Biochemist: The target is a DUF2383 domain-containing protein from Sphingobacteriaceae: MENTQATIETLNDLVKINNDRIAGYEKATKDIGDENGDLKVLFTSLIGESHQYKMELGTEIEALGKDIENTTSTSGSLHRTWLQVKAAFTSNSAKSILEECEFGEDAIKKAYQTAIEEEHLPAYIKDILVNEKVSIDAAHDKIKQLRDQFENAE

The starting nanobody, numbered sequentially, is: QVQLQESGGGLVQTGGSLRLSCKASGRTSGLIVMAWSRQAPGKQREFVASIIPPGDFKYYSGSVKGRFTVSRDNAKETVYLQMNDLKPEDSAVYYCAALDESTDTSSGTLTIYWGRGTQVTVSS

The two are predicted to dock like this:
Amino acid sequence: MENTQATIETLNDLVKINNDRIAGYEKATKDIGDENGDLKVLFTSLIGESHQYKMELGTEIEALGKDIENTTSTSGSLHRTWLQVKAAFTSNSAKSILEECEFGEDAIKKAYQTAIEEEHLPAYIKDILVNEKVSIDAAHDKIKQLRDQFENAE
Amino acid sequence: QVQLQESGGGLVQTGGSLRLSCKASGRTSGLIVMAWSRQAPGKQREFVASIIPPGDFKYYSGSVKGRFTVSRDNAKETVYLQMNDLKPEDSAVYYCAALDESTDTSSGTLTIYWGRGTQVTVSS
């Protein structure tokens, strides 16, 4: 029962960082120029991925919540958020926006790794997080690659 | 408050096809993910497929990718699951689900609506 509550707190923390990721890419899509339509499509697809992850996480939270009593819960330790990504850019250049996106992707990548390493997580929940992390790792690498392309072209 | 009603389940032979429908009614404007899940007796509920209306992005579990197709008719508030090349391991109760958009990111609050399910049975 205590492991169930800790699992719910971990999943809720991951929901929060996915919400942060969505907000980050919504800002990136708004700030990127119209000449970067391919990047807008990519950002929109990553927003979609995070909505899908929220659905998967929320489904498990709901299922686990039906099996526990109302008790005071302890917040998880997943601290990094995409909301640290803000108008730190001095410009709306694709390079600057991709740099902030890579920083945000690194944060969610680390949050998922920390969650997967928690001992209280049931195996089937860990499998869900591992599958989501595969895609997050791929997104991180893609964003980094695109950022590096702009560095080389400048 | 959203209500989801599945239809189209039934008995089919291995290799056959079925098309499931999920009609959403009520206050549907906030729905951001429409999904299919399934549960066989004695097993955990598992994700099957989803569609995300912004961008019309579609996601599939590995076990159904290439065989199942999710689609949406926004005008009818209906999501479909076309299931081809059905196998006995696809036998389950199929549930439609919908994620309602939450605006409070600090709380992590989510609302998921579920249908009552429709039985799919694939005979060998």
């Amino acid at each position: 029962m205590e492991n169930t509550q800790a699992t719910i707190e971990t999943l809720n923390d991951l929901v929060k960082i996915n919400n942060d990721r969505i907000a980050g890419y919504e800002k990136a899509t708004k700030d990127i120029g119209d000449e970067n339509g391919d990047l807008k499509v990519l950002f929109t697809s990553l927003i979609g991925e995070s909505h899908q992850y929220k659905m998967e996480l929320g489904t498990e939270i709901e299922a686990l919540g039906k099996d526990i009593e109302n008790t005071t819960s302890t917040s998880g330790s997943l601290h990094r958020t995409w909301l640290q990504v803000k108008a730190a850019f001095t410009s709306n250049s694709a390079k600057s926006i991709l740099e902030e996106c890579e920083f945000g992707e690194d944060a969610i990548k680390k949050a998922y790794q920390t969650a997967i390493e928690e001992e209280h997580l049931p195996a089937y929940i860990k499998d869900i997080l591992v599958n989501e992390k595969v895609s997050i790792d791929a997104a991180h690498d893609k964003i980094k690659q695109l950022r590096d392309q702009f560095e080389n072209a400048e | 408050q959203v209500q989801l009603q599945e239809s189209g389940g039934g008995l089919v032979q291995t290799g056959g096809s079925l098309r499931l429908s999920c009609k959403a009614s009520g206050r549907t404007s906030g729905l951001i993910v429409m999904a299919w899940s399934r549960q066989a007796p004695g097993k955990q509920r598992e994700f099957v497929a989803s569609i995300i209306p912004p961008g019309d992005f579609k996601y599939y579990s590995g076990s159904v990718k290439g065989r199942f197709t999710v689609s949406r008719d926004n005008a009818k508030e209906t999501v479909y699951l076309q299931m081809n090349d059905l196998k006995p391991e696809d036998s389950a109760v199929y549930y439609c689900a919908a994620l309602d958009e939450s605006t409070d990111t600090s709380s992590g609050t989510l609302t998921i609506y579920w249908g009552r399910g429709t039985q799919v049975t694939v005979s060998s």

Structural biologist: All structures and affinity changes here come from a model's assessment of each predicted interface, not from measurement.

Biochemist: What do Y59->N in CDR2 and T105->S in CDR3 do?

Structural biologist: Predicted affinity decreases sharply. In the starting binder, Y59 lies against target E49 and Q52 and hydrogen-bonds to the E49 backbone, while T105 rests on target N19. The variant has no reliable pose. Asparagine may be too short to replace the aromatic ring, though the two edits aren't separated.

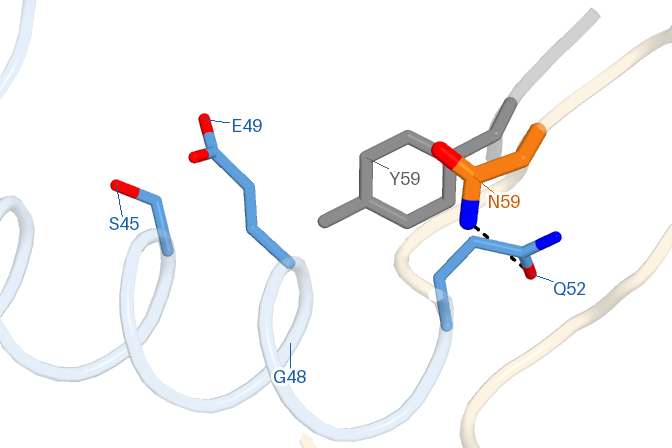
Y59->N near target E49 and Q52, with the old side chain gray, the new one orange and target residues blue. In every panel, a dashed line is a polar contact in that particular model; the text goes by what most predictions agree on, which may be fewer bonds.

Biochemist: What about T105->A, S106->A and G108->I, all in CDR3?

Structural biologist: They bring a large decrease in predicted affinity. Binder T105 originally meets target N19, S106 grazes target K16, and G108 skims target N12, V15 and K16. Isoleucine might crowd that spot or restrict a loop that needs glycine's flexibility, but the new placement is too uncertain to tell.

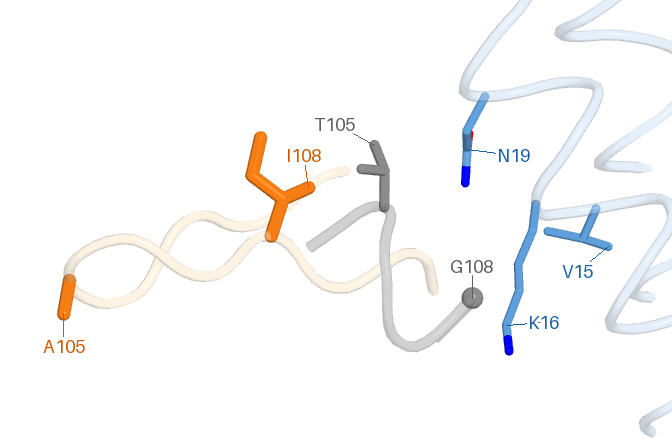
G108->I and T105->A, overlaid on the starting pose near target V15, K16 and N19.

Biochemist: And two tyrosines, F57->Y in CDR2 and G108->Y in CDR3?

Structural biologist: Again predicted affinity decreases steeply, and no dependable pose emerges. Binder F57 sits against target T44 and S45, where an added hydroxyl might be awkward to bury. This is also another bulky replacement for binder G108, which suggests limited room beside target V15 and K16.

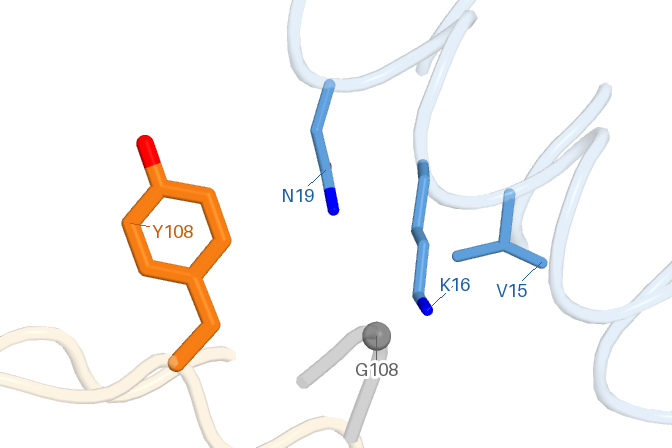
G108->Y, overlaid on the starting pose beside target V15, K16 and N19.

Biochemist: How does I52->L in CDR2 fare with L110->H in CDR3?

Structural biologist: Predicted affinity decreases greatly. Binder I52 only brushes target G48 and Q52, whereas L110 nestles against target V15 and K54. The more polar histidine may suit valine and lysine's hydrocarbon stem less well, although the model cannot place this variant with confidence.

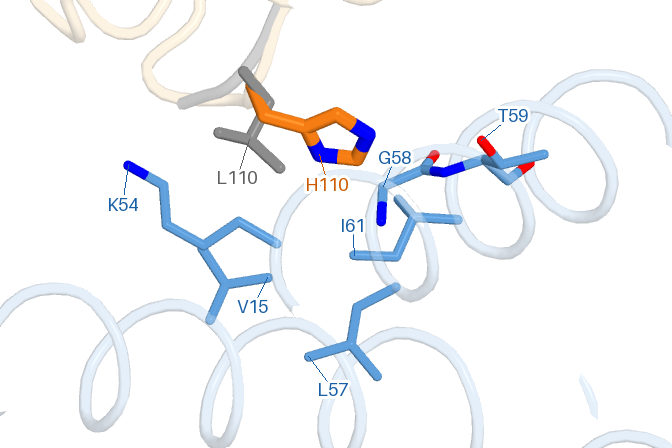
L110->H, overlaid on the starting pose near target V15, K54 and G58.

Biochemist: Suppose S50->T and Y59->W in CDR2 accompany L110->R.

Structural biologist: The decrease in predicted affinity is large, so the starting design remains the incumbent. Its S50 hydrogen-bonds to target Q52, which its Y59 also touches. An extra methyl and a larger ring could crowd that arrangement, while arginine brings positive charge toward target K54. Without a trustworthy pose, these remain guesses.

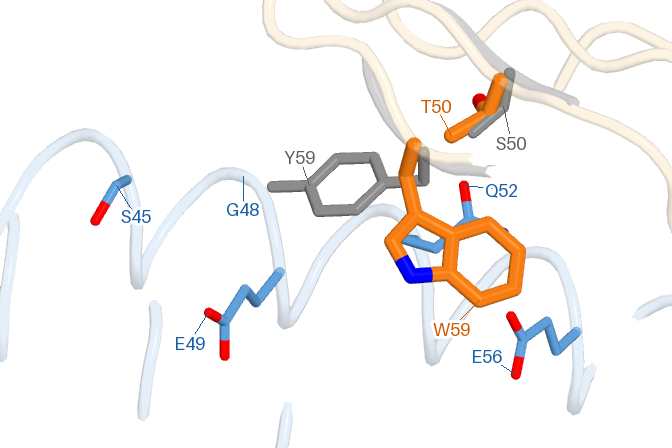
Y59->W and S50->T, overlaid on the starting pose near target E49 and Q52.

Biochemist: What happens with I52->V, P53->S and P54->I in CDR2?

Structural biologist: Predicted affinity increases, and this variant becomes the incumbent. Binder V52 now rests against target H51, and I54 reaches target I47, where proline had no steady contact. Binder position 53 has no steady partner before or after. Elsewhere, binder E101 gains a hydrogen bond to target H51, while binder F47 and Y59 lose their packing against target Q52 and E49, respectively. Removing two prolines may let the loop settle its nonpolar side chains against the helix.

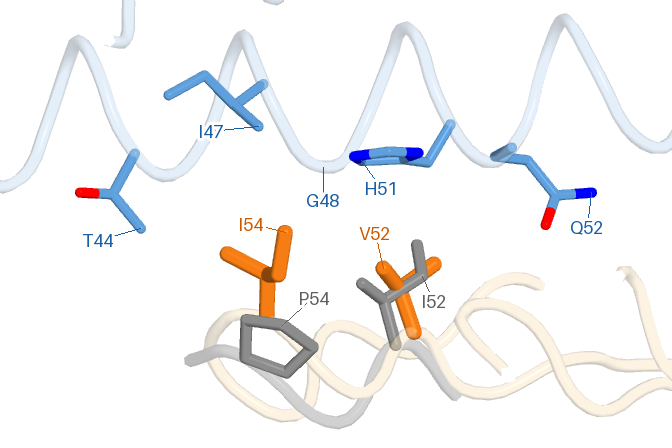
I52->V and P54->I with target I47, G48, H51 and Q52.

Biochemist: With those carried forward, what do A98->T, L99->F and E101->D do in CDR3?

Structural biologist: They decrease predicted affinity. Binder E101 has a salt bridge to target K54 as well as its contacts with target H51, but D101 here merely brushes that histidine. Binder position 98 still grazes target M55, and F99 keeps leucine's partners, target K54 and M55. New packing by binder A35 on target M55 and binder F47 on target Q52 apparently doesn't compensate for the lost polar contacts.

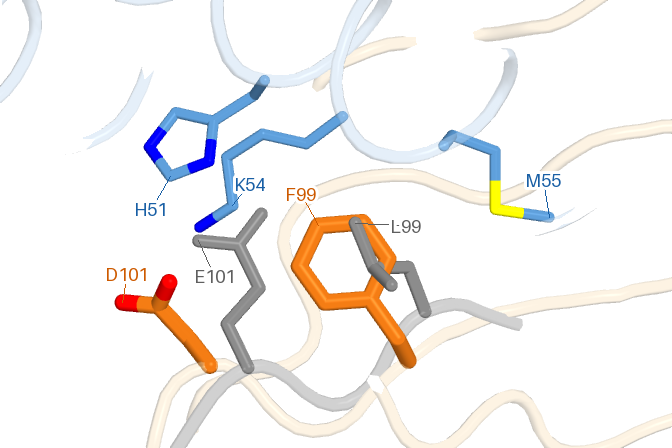
L99->F and E101->D with target H51, K54 and M55.

Biochemist: Further along CDR3, what about S107->E, T109->V and L110->E?

Structural biologist: Predicted affinity is essentially unchanged, and the incumbent stays. Binder E107 only skims target K16, V109 gains packing against target I61, and F47 again meets target Q52. Binder position 110 trades its contact with target V15 for packing and a salt bridge with target K54. Meanwhile, binder E101 loses its own bridge to that lysine and its hydrogen bond to target H51, so gains and losses plausibly cancel.

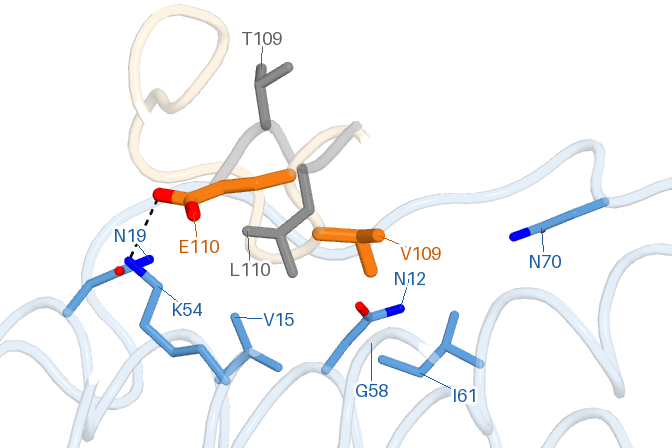
L110->E and T109->V with target V15, K54 and I61.

Biochemist: And two asparagines, Y59->N and E101->N?

Structural biologist: Predicted affinity decreases drastically, with no credible pose. The edits remove both the ring beside target Q52 and the negative charge paired with target K54. Both variants containing Y59->N fare badly, which casts suspicion on that edit without isolating it.

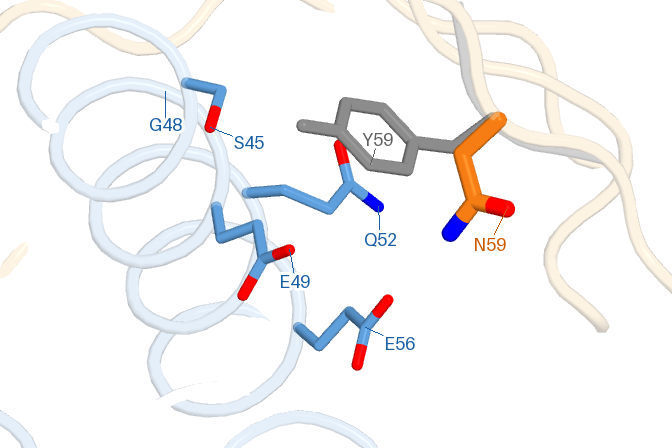
Y59->N, overlaid on the incumbent's pose near target E49 and Q52.

Biochemist: What comes of pairing I32->V in CDR1 with E101->D?

Structural biologist: An increase in predicted affinity, so both edits join the incumbent. Binder V32 leans on target H51 as isoleucine did. Binder D101 gives up glutamate's hydrogen bond and packing with that histidine but keeps the salt bridge to target K54, and binder I54 adds a contact with target T44. Aspartate lacked that bridge alongside A98->T and L99->F, so its value seems to depend on the surrounding residues.

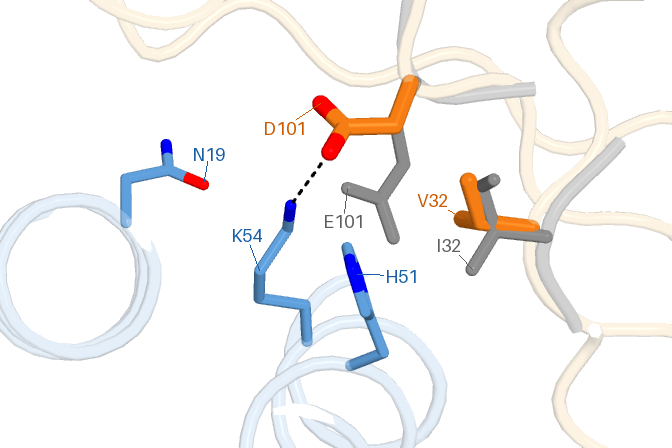
E101->D and I32->V with target N19, H51 and K54.

Biochemist: From there, how about V33->A, Y59->A and D101->N, one in each CDR?

Structural biologist: Predicted affinity holds about level and the incumbent is kept, but the variant binds in a different modelled pose. Binder position 33 moves from target H51 and M55 to target T44 and S45. Binder A59 only grazes target T29 and T44, and N101, with no salt bridge, lies loosely by target E49, Q52, Y53 and S135. The tie therefore doesn't show that these side chains are dispensable in the original pose.

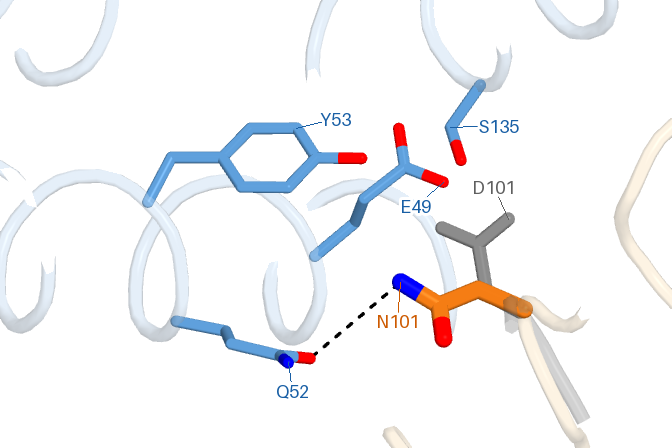
D101->N near target E49, Q52, Y53 and S135, with the old binder overlaid on the variant's pose.

Biochemist: What if I54->P and D101->E restore two starting residues, alongside S107->Y?

Structural biologist: Predicted affinity decreases, and the contacts don't explain why. Binder P54 still meets target T44 and I47, E101 still bridges to target K54, and Y107 lies more fully against target K16 than serine did.

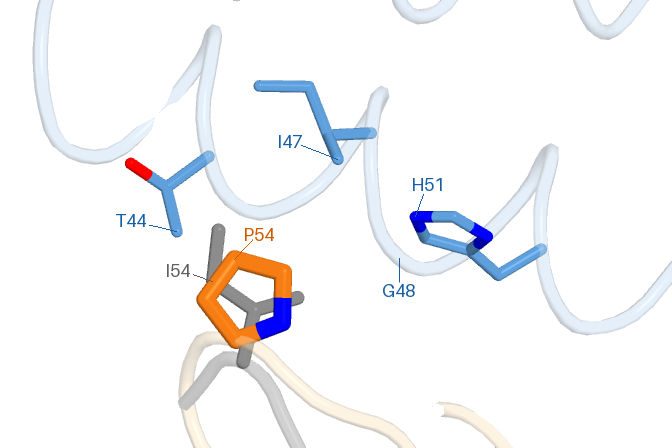
I54->P with target T44, I47, G48 and H51.

Biochemist: How do S50->T and the CDR3 edits A97->V and D101->S turn out?

Structural biologist: There is a steep decrease in predicted affinity, and the pose becomes uncertain. Serine cannot replace the charge that binder D101 offers target K54, and threonine's methyl may disturb the hydrogen bond to target Q52. Binder A97 has only a glancing contact with target M55, so valine's part is unclear.

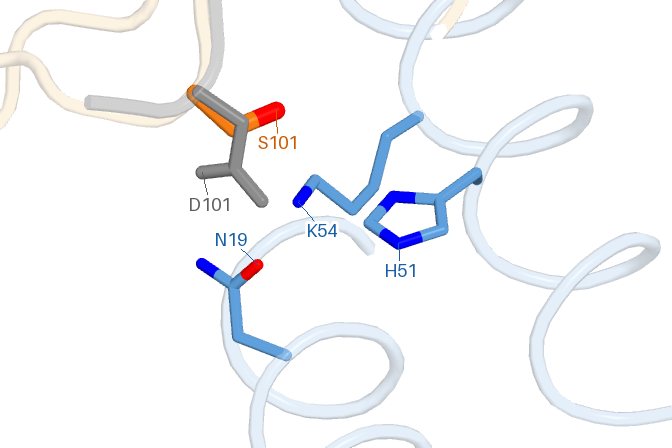
D101->S, overlaid on the incumbent's pose near target H51 and K54.

Biochemist: And A98->P with I112->R, at either end of CDR3?

Structural biologist: Predicted affinity decreases severely. Binder I112 covers target M55, G58 and T59, an uncharged patch that probably suits a compact hydrophobic group better than arginine. Binder A98 hardly reaches target M55, but proline there could distort the loop's base. There is no reliable pose to distinguish these explanations.

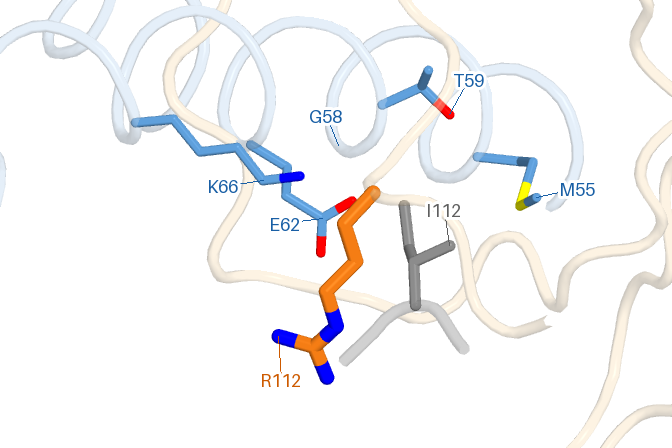
I112->R, overlaid on the incumbent's pose near target M55, G58 and T59.

Biochemist: What is the effect of V32->H, S50->Y and T105->L?

Structural biologist: They decrease predicted affinity by a wide margin and leave the placement in doubt. In the incumbent, V32 sits against target H51, S50 hydrogen-bonds to target Q52, and T105 just brushes target N19. All three replacements are larger, so crowding is plausible, particularly where tyrosine replaces serine.

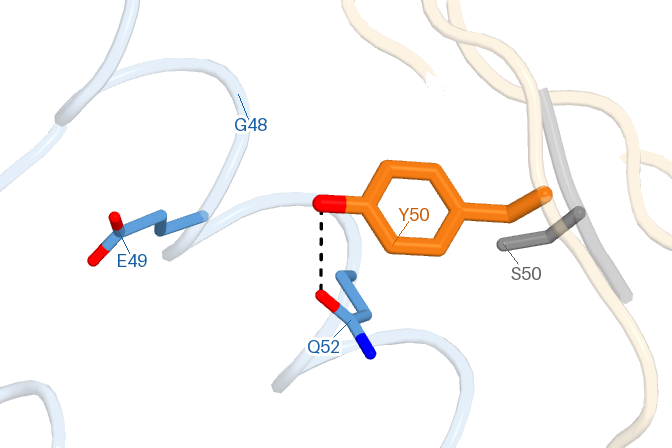
S50->Y with target G48, E49 and Q52.

Biochemist: What about S50->V, Y59->A and L99->F?

Structural biologist: Predicted affinity decreases sharply, and the model finds no convincing pose. The valine and alanine side chains cannot make the hydrogen bonds that binder S50 and Y59 form with target Q52 and the E49 backbone. Phenylalanine at binder position 99 also adds bulk by target K54 and M55, though its share is unknown.

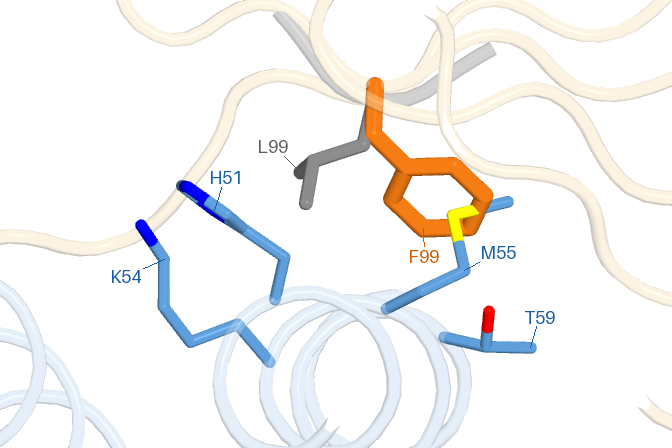
L99->F, overlaid on the incumbent's pose near target H51, K54 and M55.

Biochemist: Which design is best overall?

Structural biologist: The one carrying I32->V, I52->V, P53->S, P54->I and E101->D. Its interface is confidently modelled, and its predicted affinity is far above the starting design's: QVQLQESGGGLVQTGGSLRLSCKASGRTSGLVVMAWSRQAPGKQREFVASIVSIGDFKYYSGSVKGRFTVSRDNAKETVYLQMNDLKPEDSAVYYCAALDDSTDTSSGTLTIYWGRGTQVTVSS

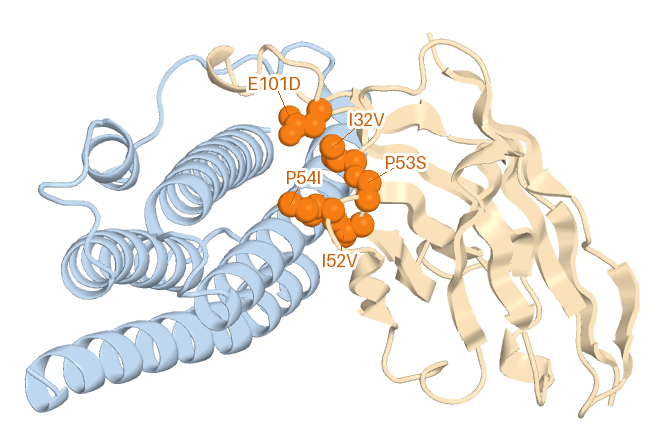
The final complex, with the target pale blue, the binder pale orange and side chains that differ from the start as orange spheres.

Biochemist: So what does this target want from a binder?

Structural biologist: The predictions favor nonpolar coverage of the target's helical surface from T44 to E62. Compact valines at binder positions 32, 33 and 52 surround target H51, while binder I54 and F57 together cover target T44, S45 and I47. The binder's aliphatic L99, L110 and I112 spread over target V15, K54, M55, G58 and T59.

They also favor a few polar anchors: a small hydroxyl at binder position 50 for target Q52, tyrosine at 59 for the target E49 backbone, and an acid at 101 positioned to reach target K54. The binder's framework W114, never edited, rests on target T59 and hydrogen-bonds to target E62.

The predictions argue against added bulk at binder positions 50 and 108, phenylalanine at 99, asparagine at 59, arginine at 110 or 112, and leaving target K54 without an acidic partner in this pose. Every variant combines edits, so each of these preferences is an inference.